Side-chain choices in a minibinder for a Kitasatospora integron gene cassette protein

The target, an integron gene cassette protein from Kitasatospora: MKLFIRALIIGDIDGEQVPEIAATSLDSFSHNPFVVFADGWEIEVGTTSDLRGDATWQPGIERSTYYLDCWPESELSWQEIYAALDKLRHGFEAAGTRLAWQLIDQLAE

The starting minibinder, 90 residues long: SNGEGKRYIFFIFGEIFLMLLSSDGEREELGVTASSEDKKSFINLLDELEEEIEELSVEEAVEYLIEALESSEELSEEFAEALVELIRRR

This is the structural model for those sequences.
């Protein structure tokens, strides 16, 4: 079983701001517009239209234009996961958006 | 080892866990109110249960979770009852 957490970004935001806000929220820096690496996390940034037909698609994705797929590296505790996601939530709220969460299990056959 | 019970439990735990990260309005739709202490205690419980449920079937893991919620001295009775109700509806 391999779980990751998807955040749908609800609200108006420039796509170029999304990786910057994600990195800043986790006290990190990235010059890659599609991936942010931060303290035990790999965060993939994308547009929800690209998920059409994807095996990880879930209902509700039409609520947003941009999303984050948050991949915790190895042995993070639930306490560590909560703290990081709470930082992301506050960062995007400060930018005038909000996050809607999905839990995705990638282990389809 | 059998991953089915663990997989189902992570879906239940993760959904409740992510619900606690949601805005207050979304929490009200689910009928669950949690203090900061209840959130911390629930997250600690998740960390404690992970090894205990690893070898269980789905059915056994769900019952173990319900029993742990019902017997917890750290969770408020109201919060624990609300979580058990959510789990049993699924």
């Amino acid at each position: 079983m391999k779980l990751f957490i998807r955040a749908l970004i609800i609200g108006d935001i420039d796509g170029e701001q999304v990786p910057e806000i994600a990195a800043t929220s986790l006290d990190s820096f990235s010059h890659n517009p599609f991936v942010v690496f931060a303290d035990g996390w790999e965060i993939e940034v994308g547009t929800t239209s690209d998920l059409r037909g994807d095996a990880t698609w879930q209902p509700g994705i039409e609520r947003s234009t941009y999303y984050l797929d948050c991949w915790p590296e190895s042995e993070l505790s639930w306490q560590e996961i909560y703290a990081a996601l709470d930082k992301l939530r506050h960062g995007f709220e400060a930018a005038g958006t909000r996050l809607a969460w999905q839990l995705i299990d990638q282990l389809a056959e | 080892s059998n991953g089915e019970g663990k997989r189902y439990i992570f879906f239940i735990f993760g959904e409740i866990f992510l619900m606690l990260l949601s805005s207050d309005g979304e929490r009200e739709e689910l009928g669950v109110t949690a203090s900061s202490e209840d959130k911390k205690s629930f997250i600690n419980l998740l960390d404690e249960l992970e090894e205990e449920i690893e070898e269980l079937s789905v059915e056994e893991a769900v019952e173990y979770l319900i029993e742990a919620l019902e017997s917890s001295e750290e969770l408020s009775e109201e919060f624990a009852e609300a979580l058990v109700e959510l789990i049993r509806r699924r």

The site combines a helical stretch of the target, carrying W78, Q79, Y82 and L85, with strand residues such as I5, W101 and L103. The binder meets this largely hydrophobic surface with its first and third helices. All structures and binding effects here are computed; none are measured. Each round alters the best sequence so far, called the working design.

In binder helix 3, D47 rests against target W78 and hydrogen-bonds to its backbone. Does D47Y make the association less stable? Yes, predicted stability falls, and no reliable pose emerges. Tyrosine probably cannot reproduce the short carboxylate's hydrogen bond.

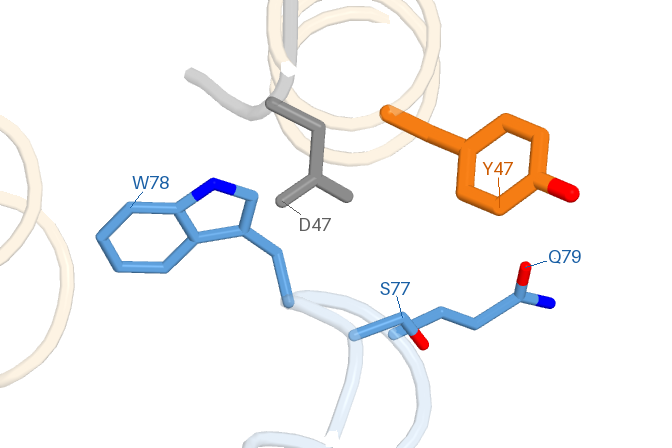
D47Y beside target S77, W78 and Q79, with the old side chain gray, the new one orange and target residues blue. Each close-up shows one of several predicted models, with close polar atoms joined by dashes; the description keeps to bonds found in a majority of the models.

L21, in binder helix 1, nestles among target Y82, L85, D86 and W101, and its backbone hydrogen-bonds to R89. What happens if we go with L21F? Predicted binding gets weaker, and the binder's placement is uncertain. The ring may be too bulky for this pocket.

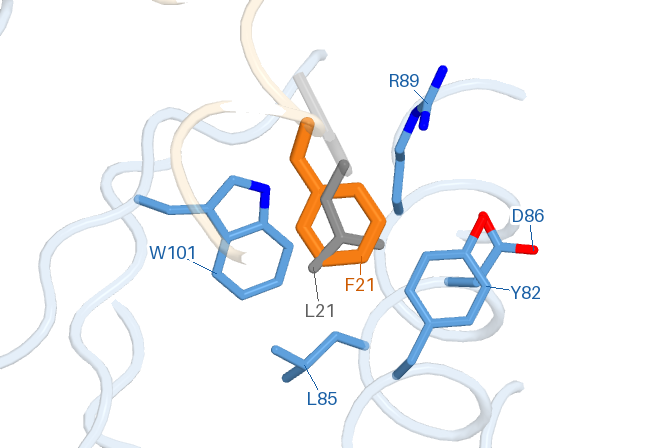
L21F among target Y82, L85, D86 and W101.

Binder L18 lies against target I5, W101 and L103, while binder N44 hydrogen-bonds to target Q79. Do L18S and N44D together disrupt association? Yes, in the prediction, which yields no dependable complex. Serine offers little hydrophobic surface and aspartate lacks asparagine's hydrogen-bond donor, so either could be responsible.

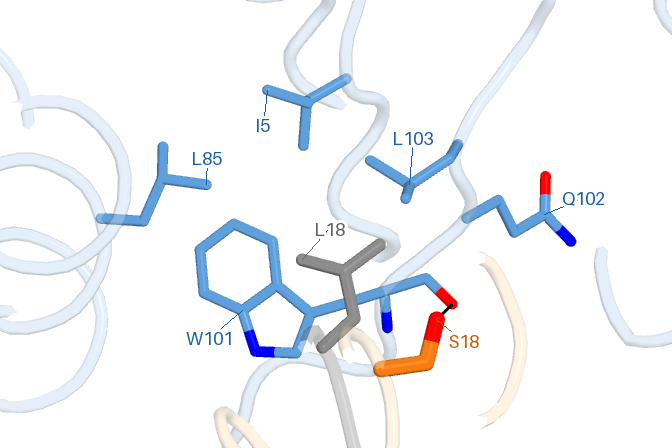
L18S near target I5, W101 and L103.

Binder F11 touches target L103 and D105, and E26, in binder helix 2, grazes target R98. What is the consequence of F11L with E26Y? Essentially unaltered predicted binding, so neither is kept. L11 retains only the D105 contact, Y26 has no lasting partner, and binder L18 picks up target Q102. These small shifts may cancel out.

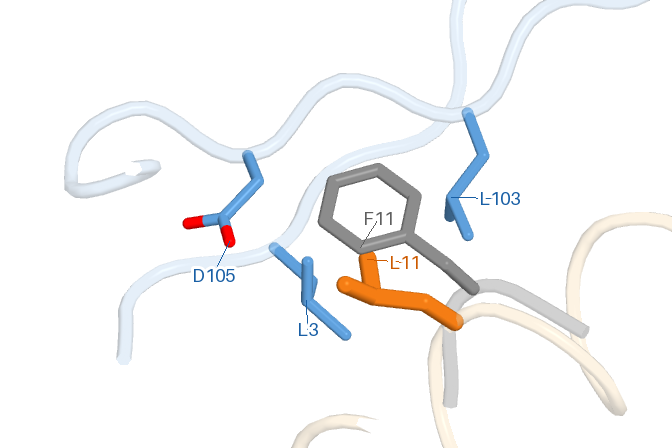
F11L beside target L3, L103 and D105.

Binder K6 and K39 brush target M1 and Y82, respectively. Do K6L and K39L make the complex less stable? Yes, it is predicted to be less stable, with no clear pose. Such marginal contacts do not explain the loss.

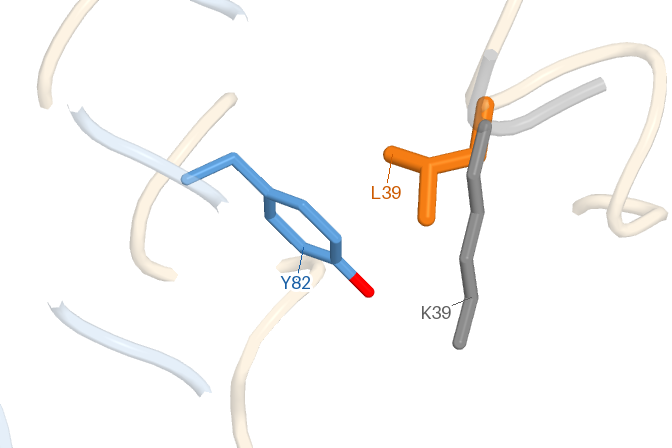
K39L beside target Y82.

F17, in binder helix 1, presses against target W78, I81 and Y82. What happens if we pair F17Y with K6I, at the lysine near target M1? Modelled binding weakens, leaving the pose unresolved. Burying a hydroxyl could be costly, but this round cannot separate the replacements.

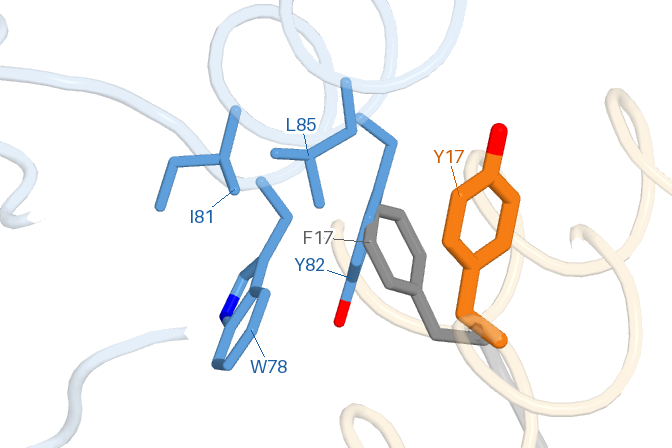
F17Y among target W78, I81 and Y82.

G14, on the same helix, lies just within reach of target W78 and L103. Does G14H disrupt association? Yes, computed association suffers, and the binder cannot be placed reliably. Having no side chain, glycine probably lets the helix approach more closely than histidine allows.

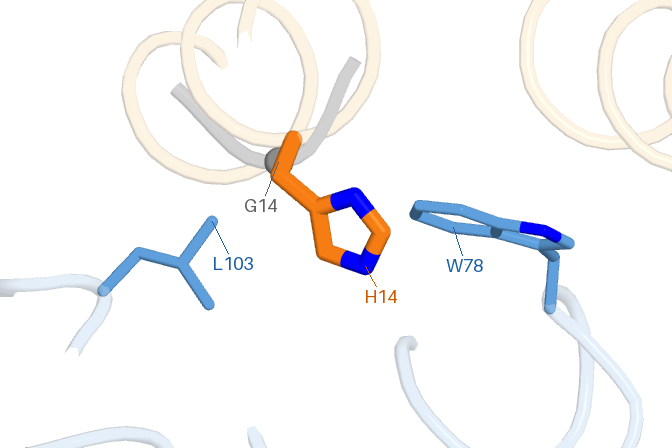
G14H near target W78 and L103.

Binder L18 covers the target's strands, whereas E74 sits in a binder loop with no persistent target contact. What follows from L18K with E74D? Reduced predicted binding, without a trustworthy pose. Its location makes the lysine the likelier cause.

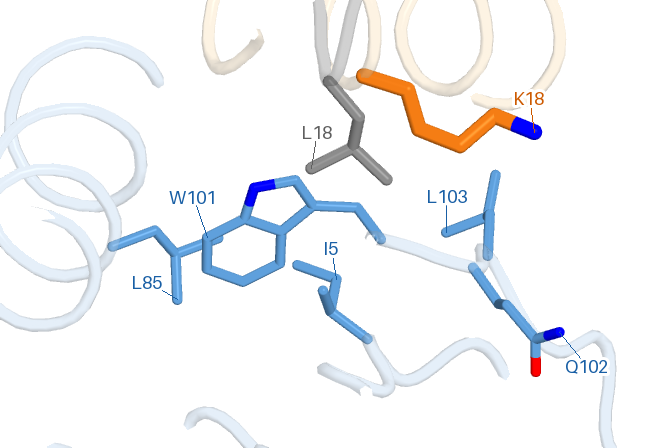
L18K near target I5, W101 and L103.

Does L18K alone, replacing the leucine against target I5, W101 and L103, make association less stable? Yes, predicted stability drops and the pose is again uncertain. Lysine is enough to do the damage, presumably because its charge suits this hydrophobic patch poorly.

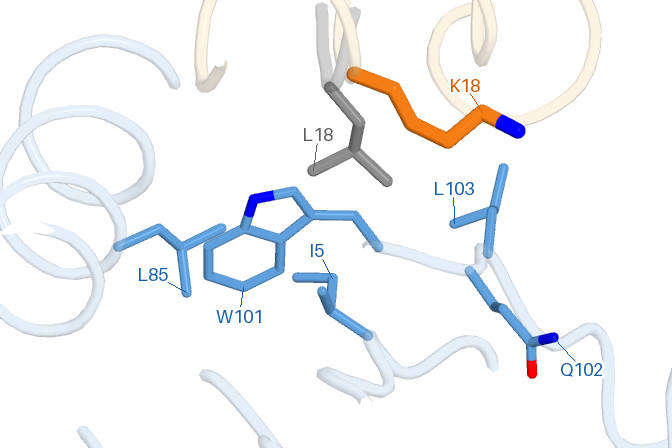
L18K with target I5, L85, W101, Q102 and L103.

Back at binder F11, next to target L103 and D105, what happens with F11Y? Predicted binding is roughly unchanged, and the starting sequence remains the working design. Tyrosine hydrogen-bonds to D105 and still lies against it but gives up L103, apparently an even trade.

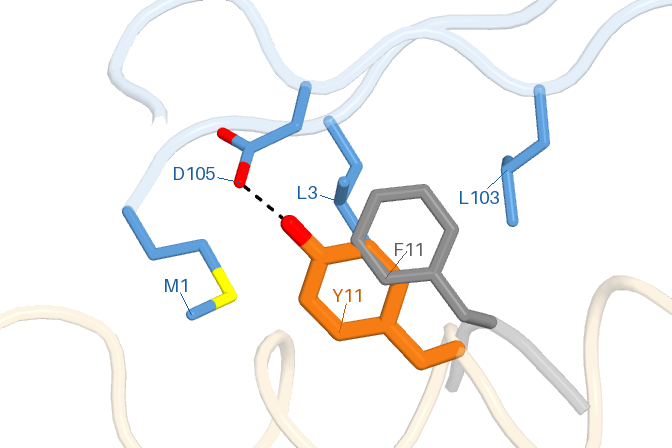
F11Y beside target L103 and D105.

Binder F17 sets its ring against target W78, I81 and Y82. Does F17L disrupt association? No, predicted association is strongly promoted, and this becomes the working design. Leucine keeps the W78 and Y82 contacts, and binder F13 now reaches W78 too. The smaller side chain may let the helix settle more comfortably against these aromatic residues.

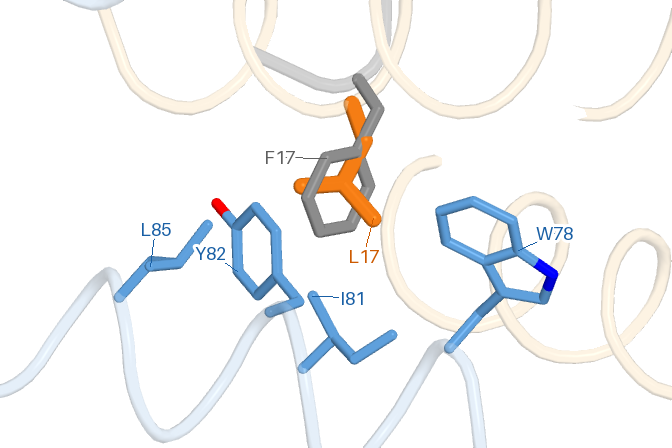
F17L among target W78, I81 and Y82.

One turn along, binder L20 only skims target Y82. What is the consequence of L20F? About the same computed binding, so the working design stands. The ring does settle against Y82, but an added contact need not bring a net gain.

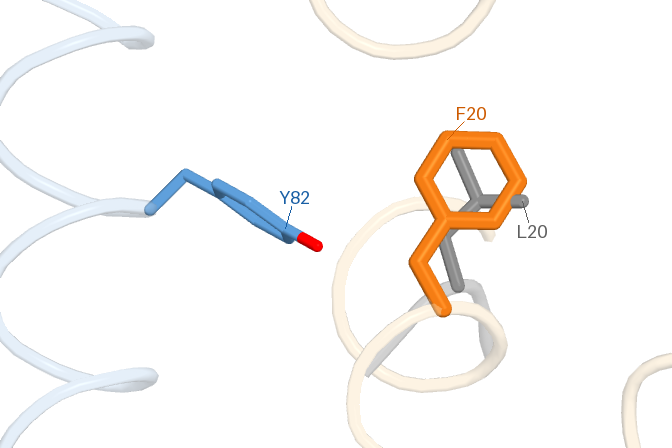
L20F beside target Y82.

Binder E15 lightly touches target L103, and binder L21 occupies the pocket of target Y82, L85, D86 and W101. Do E15D and L21I make association less stable? Yes, far less stable in the prediction, with no credible pose. Isoleucine branches nearer the backbone and aspartate favors helices less than glutamate, so either modest-looking replacement could matter.

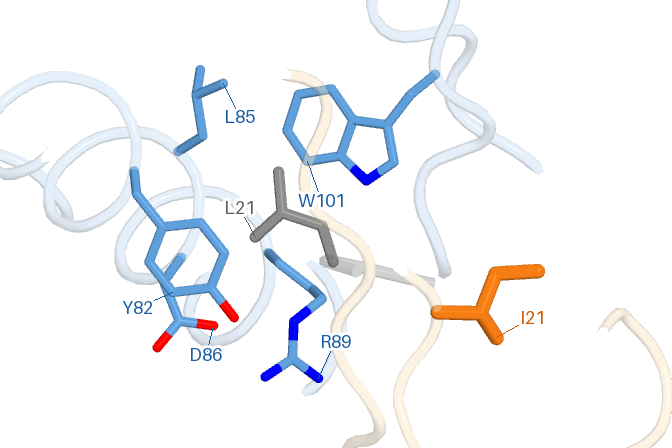
L21I laid onto the working design's pose, among target Y82, L85, D86 and W101.

In binder helix 3, L46 leans on target W78. What happens if we go with L46V? Predicted binding gets weaker. Valine still touches W78, but it probably fills the space less well and is less suited to a helix.

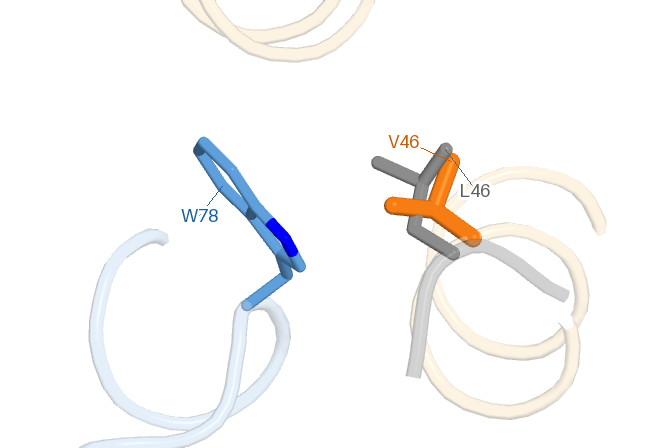
L46V beside target W78.

Binder F10 contacts target M1 and W78, while binder L20 sits at the edge of target Y82. Do F10E and L20F disrupt association? No, modelled association is promoted, and both join the working design. E10 keeps the W78 contact, F20 meets Y82, and neither E10 nor binder R7 now rests on M1. Since L20F alone changes little, F10E seems to supply the gain, by itself or in concert with F20. Glutamate may suit a partly exposed position, laying its carbons against W78 with its charge in water.

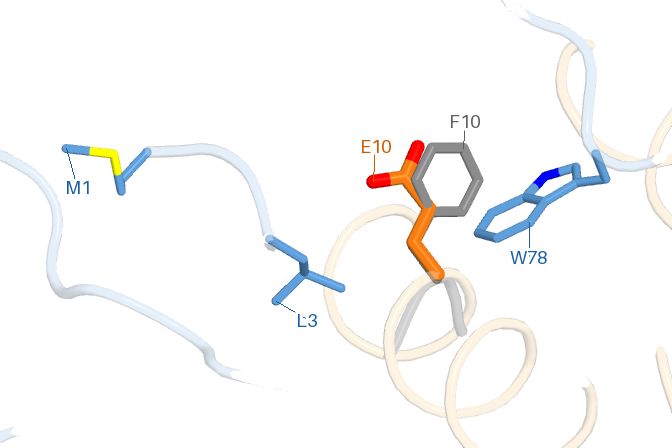
F10E near target M1, L3 and W78.

Binder L21 sits between the target's helix and W101, and binder I43 touches target W78, Q79 and Y82. What follows from L21F with I43F? Greatly reduced predicted binding. Both rings keep the old partners, and F21 adds packing against target R89. However, binder L18 loses target I5, and binder D47 loses a hydrogen bond to the backbone of target Q79. The extra bulk may lever other parts of the interface apart.

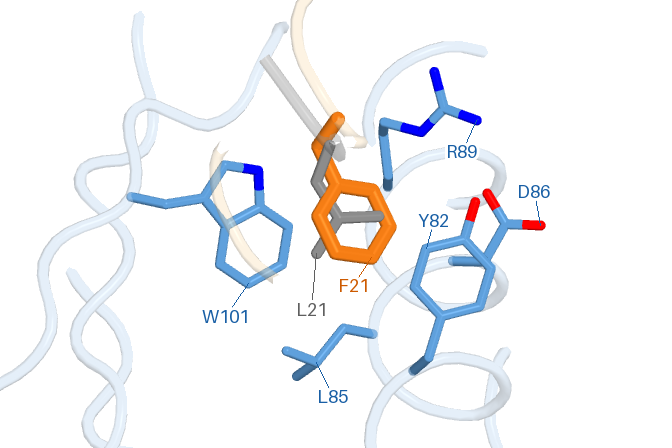
L21F among target Y82, L85, R89 and W101.

Binder F13 rests on target W78, while K40, in binder helix 3, has no regular target partner. Do F13V and K40V make association less stable? No, predicted stability rises, and both are carried forward. V13 still touches W78, and V40 remains without a partner. Binder L21 gains contact with target R89, while binder R7 loses its salt bridge to target D105 and binder F11 its contact there. The helix may be reseating, though neither replacement can be credited separately.

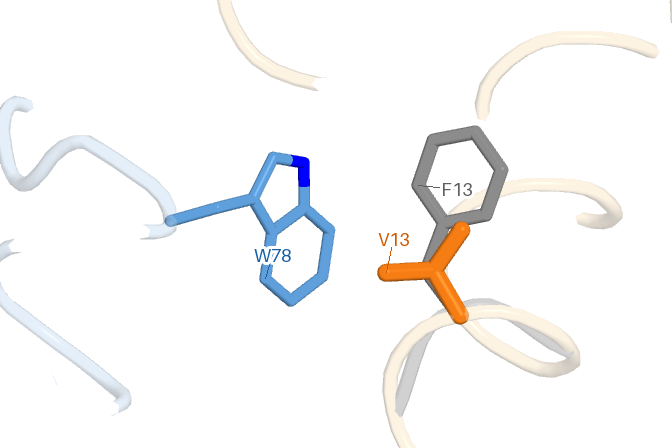
F13V beside target W78.

Returning to binder L46, against target W78, what happens with L46Y? Predicted binding gets much weaker, and no convincing pose appears. With valine also losing here, the space seems to suit leucine's size and shape.

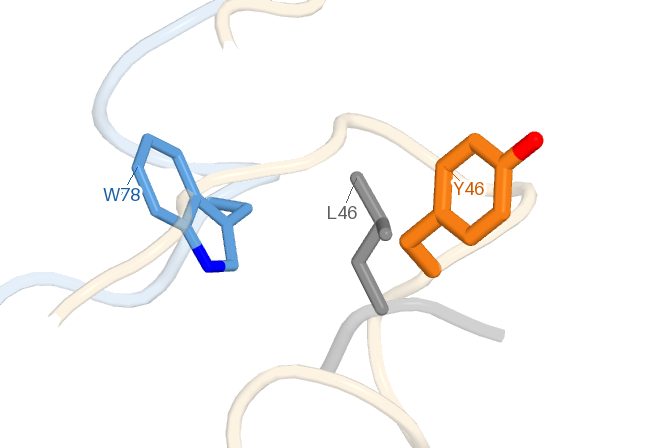
L46Y laid onto the working design's pose, beside target W78.

The best design overall carries F10E, F13V, F17L, L20F and K40V. Its interface is modelled with confidence, and it is predicted to bind far better than the start.

Its sequence: SNGEGKRYIEFIVGEILLMFLSSDGEREELGVTASSEDKVSFINLLDELEEEIEELSVEEAVEYLIEALESSEELSEEFAEALVELIRRR

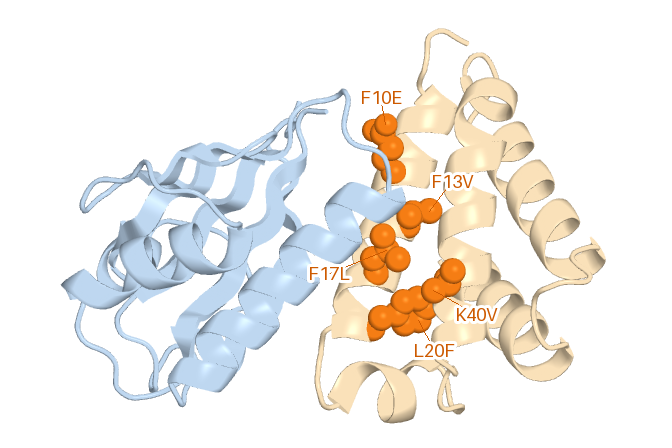
The whole final complex, with the target pale blue, the binder pale orange and side chains that differ from the start as orange spheres.

The predictions favor a binder that surrounds target W78 and Y82 without crowding them. Binder E10, V13, L17, I43 and L46 gather around W78, with hydrogen bonds from E50 to that residue and from D47 to the backbone of target W78 and Q79. Binder L17, F20, L21 and I43 cover Y82, while F11 and L18 lie on the target's hydrophobic strands.

Among the side chains tried, the predictions prefer leucine at binder positions 17, 18, 21 and 46, glycine at 14 and aspartate at 47. Glutamate at 10 and valine at 13 do well in the combinations tested, while positions 11 and 20 accept either leucine or an aromatic ring. The things to avoid are a positive charge at 18, a shorter side chain at 46, and bulky rings at 14, 17, 21, 46 or 47.